# Side-chain changes in a minibinder against a YHS domain-containing protein

The target was a bacterial YHS domain-containing protein, possibly a single domain of it. The site considered here combined loops and short helical stretches, with aromatic side chains beside exposed backbone.

Target sequence: MGCASLQAKDSPQSSAELSTDPVPPAIAVSSNKADESQIANVKEPIFAENGVAIRGADPVAYFQVGQPVQGNKQFTHNWMGVNWWFSSAKNRDLFSASPEQYAPQYGGFCAFAVANGYTAPIVPEAWSIVGGRLYLNFSLRIRDRWERDIPGNIARANKNWPAAAANFRG

Starting 70-residue minibinder: MLIPEELYRLLEKLVKKKFGAEVYIDENGFLNVKAKDEETKKKVLEALVKLFINNGTPESQIEAIKKLLK

Every structure was predicted and every binding outcome inferred from those predictions, with nothing measured. Each candidate carried one change to the binder and was compared with the template, the best design up to that point.

## The binder's N-terminal loop, second strand and second helix

The first candidate carried L2Q in the binder's N-terminal loop. The starting design had no reliable placement on the target, so none of its residues had assignable contacts. The candidate ranked worse. It also lacked a dependable pose, leaving the cost of the polar side chain unexplained.

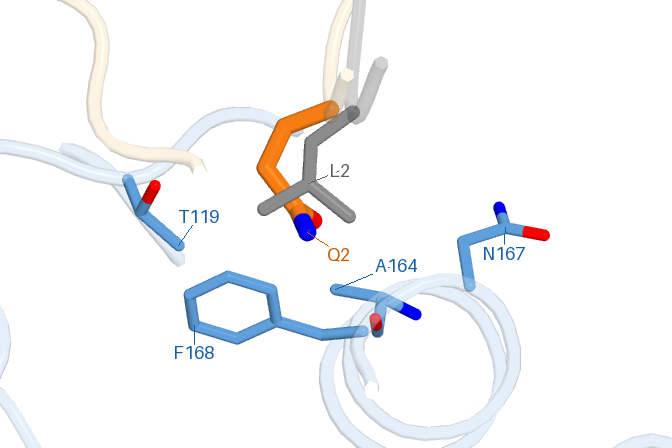
L2Q with target T119, A164, N167 and F168, showing the old side chain in gray, the new one in orange and target residues in blue. In every panel, a dashed line is a polar contact in that particular model; only those that persist from model to model count as bonds in the text.

L31Y put a larger, aromatic side chain on the binder's second strand. The change was predicted to be deleterious. Placement remained uncertain, so no particular contact could be blamed.

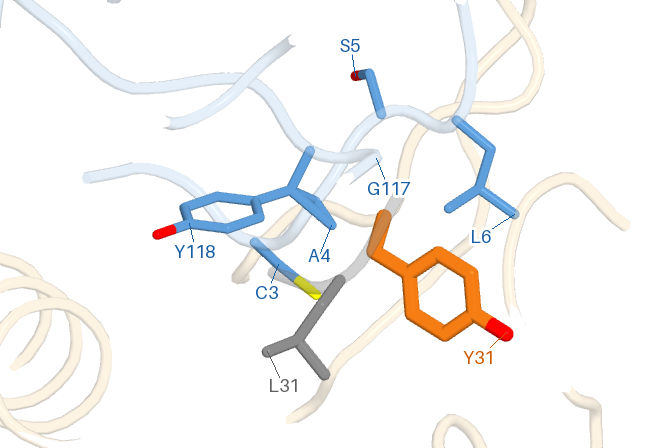
L31Y with target residues including G117 and Y118.

In the binder's second helix, F52G removed a side chain altogether. The result was a predicted loss. No clear pose emerged, although glycine might have both loosened the helix and removed useful nonpolar surface.

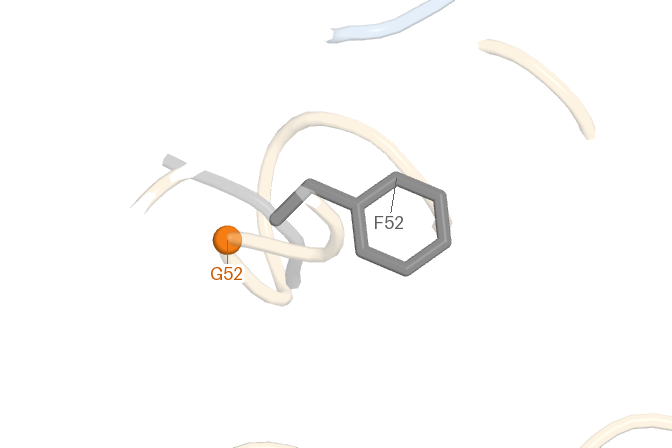
F52G, with no target residue near enough to be drawn.

E46M exchanged an acidic residue in the same helix for a flexible, nonpolar one. It was predicted to be neutral and was not retained. Binder M46 lay against target F138, a contact that apparently offered little on its own.

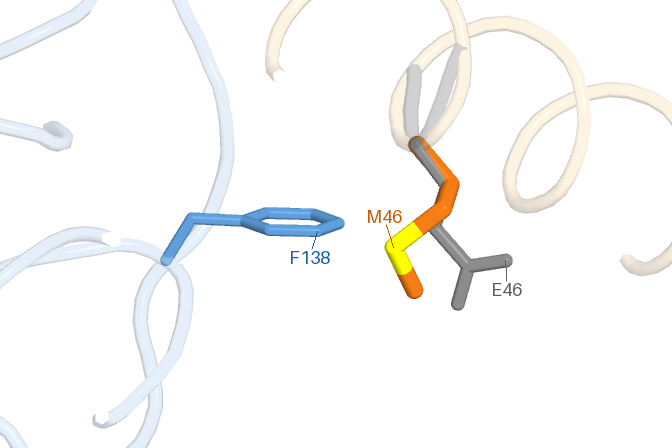
E46M with target F138.

K41L replaced a lysine near the beginning of that helix. The ranking was essentially unchanged, and the template stayed as it was. Binder L41 touched target I39, outside the main site, with no evident benefit.

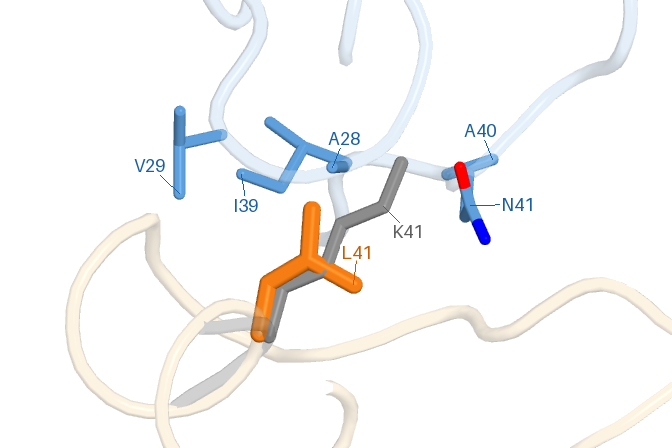
K41L with target A28, V29, I39, A40 and N41.

Back in the N-terminal loop, I3N substituted a polar amide for a branched hydrocarbon. This was expected to reduce affinity. With neither design reliably placed, the contacts offered no explanation.

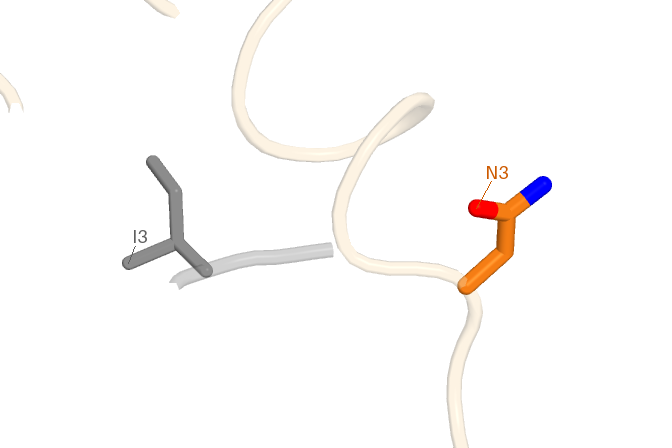
I3N, with no target residue within drawing distance.

K42Y introduced an aromatic ring into the second helix, replacing a lysine with no assignable partners. The modelled interface improved, and this candidate became the template. Binder Y42 rested against target P121 and F138. Rings pack well against both proline and phenylalanine, which may have helped settle the binder into a defined position.

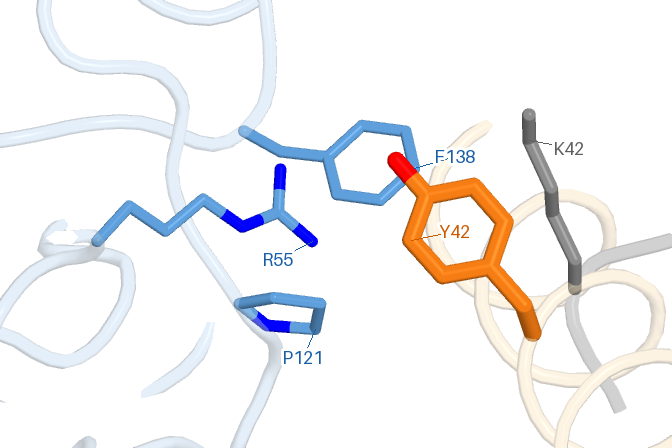
K42Y with target R55, P121 and F138.

## The surface around target Y118

F30L altered a second-strand residue whose ring contacted target V114, G117, Y118, T119, N160 and W161. The candidate ranked worse than the new template. It could no longer be placed with confidence, suggesting that leucine did not cover this broad patch as the flat ring had.

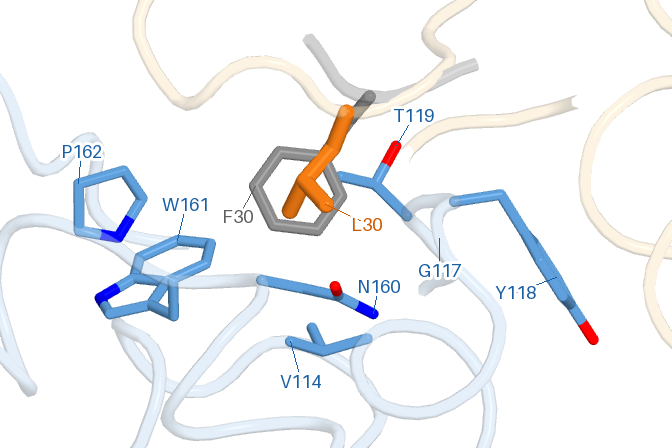
F30L with target V114, G117, Y118, T119, N160, W161 and P162.

F52I placed a branched aliphatic residue where the binder's phenylalanine had met target N116 and Y118. This gave a predicted gain and was carried forward alongside K42Y. Binder I52 kept both partners and added target F112. Elsewhere, target Y118 gained a contact with binder L11 and lost one with binder V49. The more compact side chain probably allowed a closer local fit.

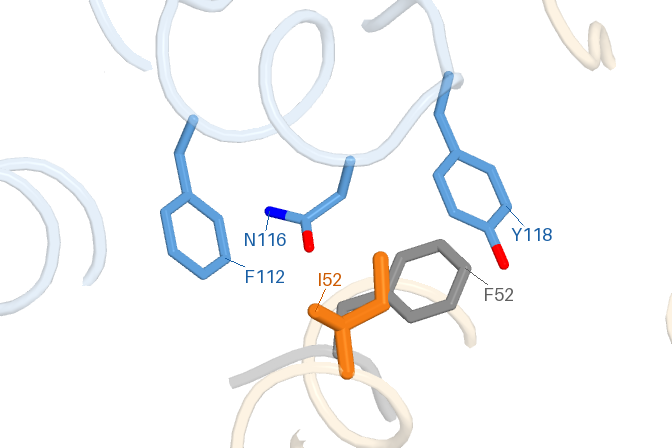
F52I with target F112, N116 and Y118.

I52M then exchanged that isoleucine, seated against target F112, N116 and Y118, for an unbranched side chain. The change was expected to reduce affinity. Binder M52 nevertheless kept those partners and reached target A113, while binder Q61 formed a hydrogen bond to target Y118. The added contacts did not explain the result, though ordering a flexible methionine may have carried a cost.

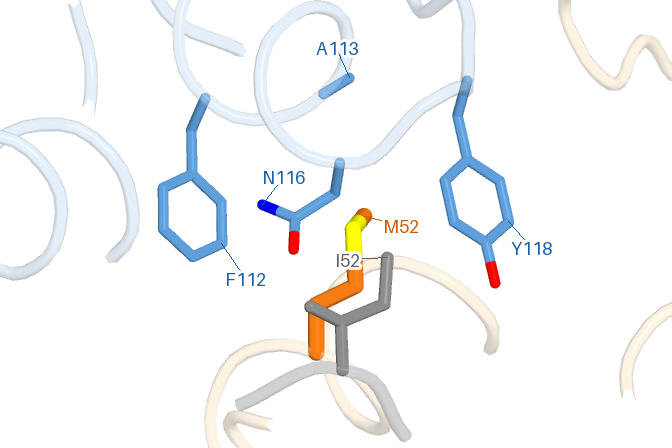
I52M with target F112, A113, N116 and Y118.

L31Y was next made in the current template, where binder L31 lay against target Y118 and formed backbone-to-backbone hydrogen bonds with target G117 and T119. The modelled interface deteriorated sharply. No trustworthy pose remained. Tyrosine offers the same backbone groups, so its bulk may have disturbed the strand pairing or the binder's own fold, consistent with its earlier result.

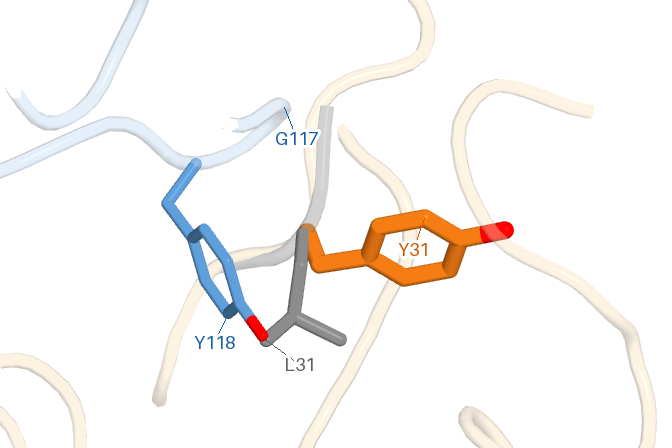
L31Y with target G117 and Y118.

I52Y introduced a phenolic ring in place of the isoleucine contacting target F112, N116 and Y118. A predicted loss followed. The tyrosine touched the same residues, but binder L11 lost its contact with target Y118. That contact had also been absent with phenylalanine, suggesting that a large ring here hindered neighbouring packing.

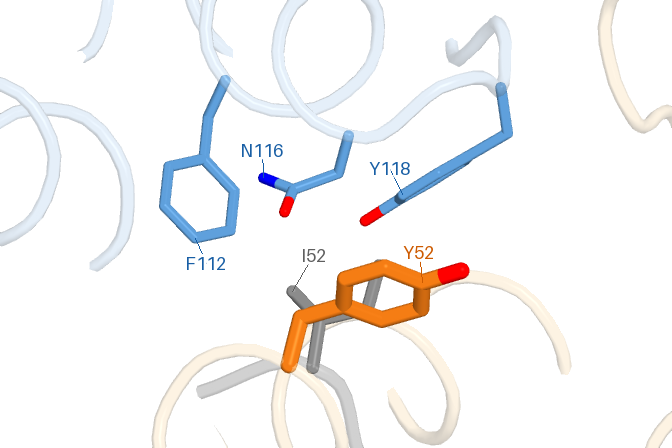
I52Y with target F112, N116 and Y118.

On the second strand, N32K lengthened and added charge to a residue that was hydrogen-bonded to target T119. This candidate ranked worse. Binder K32 retained that bond and formed a salt bridge with target E44, but the binder moved on the target. An exposed ion pair may have been too little compensation for the altered seating.

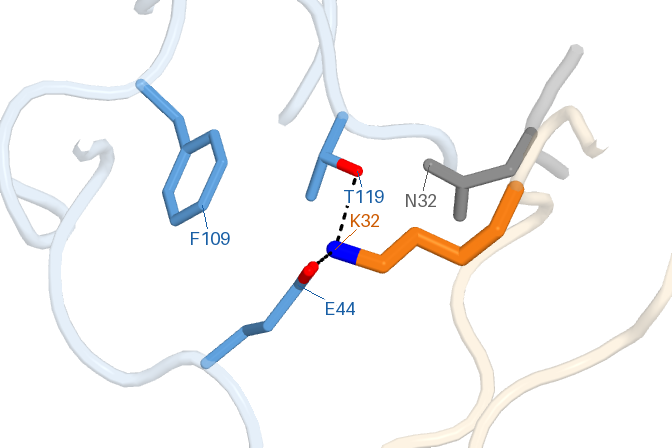
N32K with target E44, F109 and T119.

## The helix face opposite target F138

L45P changed a second-helix leucine that nestled against target A120, P121 and F138. It was predicted to be strongly deleterious. Binder P45 made no persistent target contact, the pose shifted, and binder Y42 lost target F138, although binder I3 now touched target Y118. Proline lacks the backbone hydrogen-bond donor a helix needs, so it probably distorted this segment as well as removing the leucine's packing.

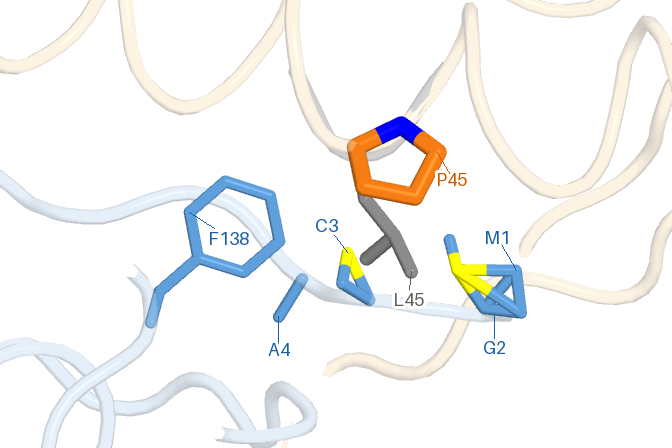
L45P with target M1, G2, C3, A4 and F138.

E46L made the adjacent binder residue nonpolar, replacing a glutamate that leaned on target F138. The candidate ranked far worse. Leucine still touched target F138, but the binder was repositioned and its Y42 lost target P121. Methionine had been neutral here in the starting design, so leucine's branched shape or the different template may have mattered more than the loss of charge.

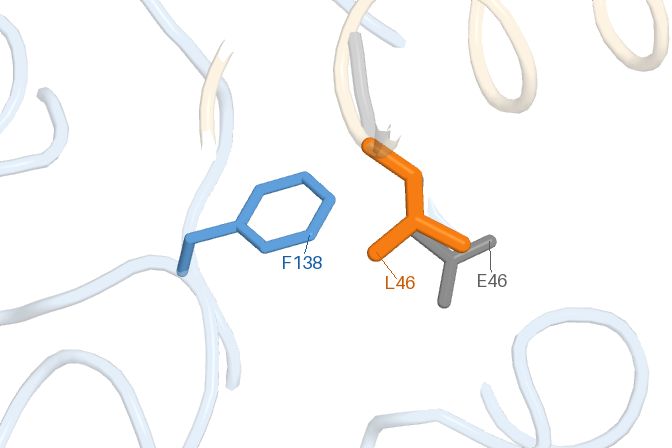
E46L with target F138.

About a helical turn further along, V49F enlarged a residue whose only target partner was I142. The change was expected to enhance affinity greatly, and it entered the template. Binder F49 contacted target C110, F112, A113, A120, F138 and I142. The pose adjusted, and binder I53 lost target I142. The ring most likely filled a hydrophobic pocket that valine had been too short to occupy.

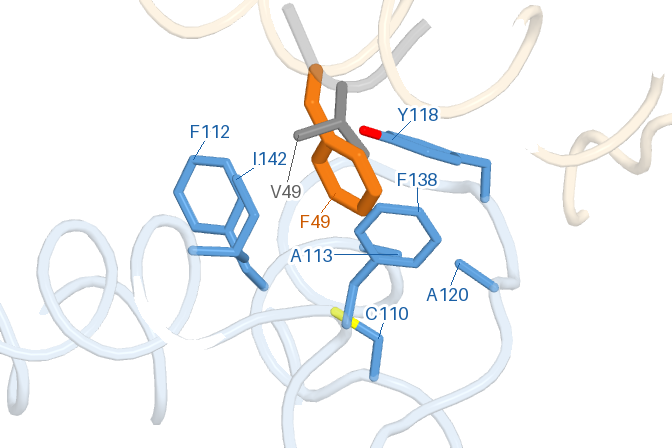
V49F with target C110, F112, A113, Y118, A120, F138 and I142.

## The contacts beside target N116 and G117

I52H placed a polar ring at the position where isoleucine still met target F112, N116 and Y118. The modelled interface deteriorated. Histidine kept target N116 and Y118 but lost F112, again suggesting that a compact aliphatic side chain suited this spot.

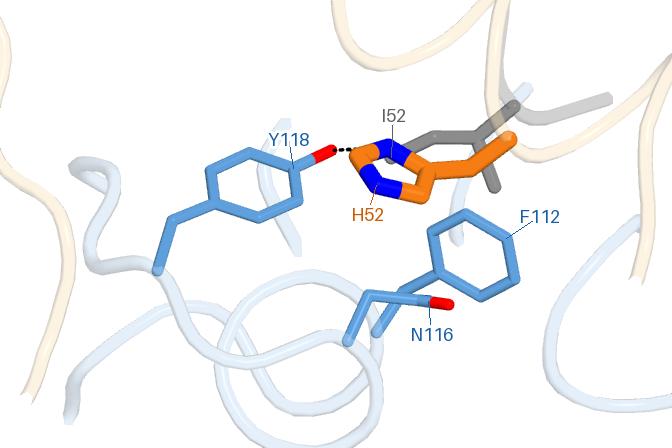
I52H with target F112, N116 and Y118.

F30S substituted a small hydroxyl-bearing residue for the ring spanning target V114, G117, Y118, T119, N160 and W161. The predicted loss was large. As with leucine at this position, the binder's placement became uncertain, supporting the inference that the ring helped anchor the strand.

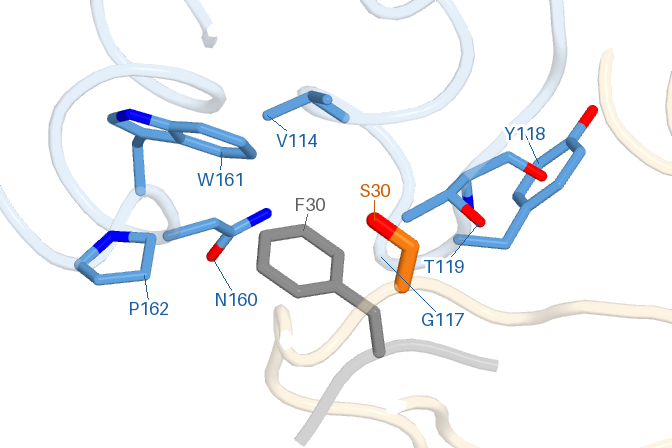
F30S with target V114, G117, Y118, T119, N160, W161 and P162.

## The interface as a whole

The best design of the series combined K42Y, V49F and F52I. It ranked far better than the starting design, and its interface was predicted with confidence.

Final sequence: MLIPEELYRLLEKLVKKKFGAEVYIDENGFLNVKAKDEETKYKVLEALFKLIINNGTPESQIEAIKKLLK

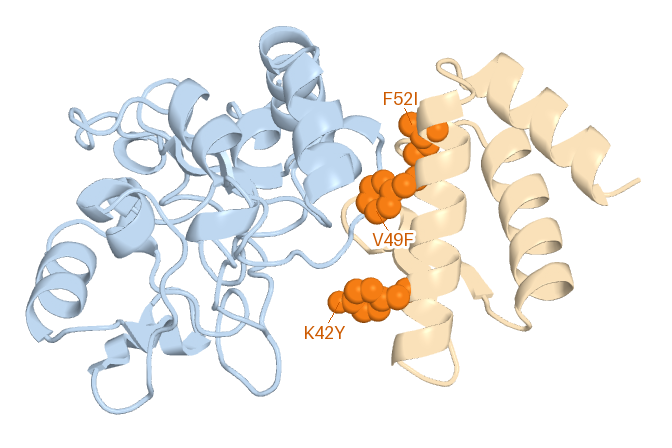
The final complex, with the target in pale blue, the binder in pale orange and side chains that differ from the start as orange spheres.

The predictions favored a binder that paired a strand with the target's backbone and laid a largely nonpolar helix face beside it. On the strand, binder F30 covered the patch between target V114 and W161, L31 made backbone hydrogen bonds with target G117 and T119, and binder N32 also bonded to target T119.

On the helix, the preferred binder residues were aromatic at positions 42 and 49 and aliphatic at 45 and 52. Binder Y42 and L45 shared target P121 and F138, and in the final model the tyrosine also formed a hydrogen bond to target R55. Binder F49 occupied the pocket lined by target F112, F138 and I142. At binder position 52, beside target Y118, isoleucine ranked above phenylalanine, methionine, tyrosine and histidine.

The predictions disfavored removing the ring at binder position 30, adding tyrosine at 31, placing leucine at 46, and putting proline or glycine in the contacting helix. Extra contacts, including the salt bridge from lysine at 32, did not ensure a predicted gain. The favored side chains were those that matched the shape of the target's nonpolar patches while leaving the strand pairing intact.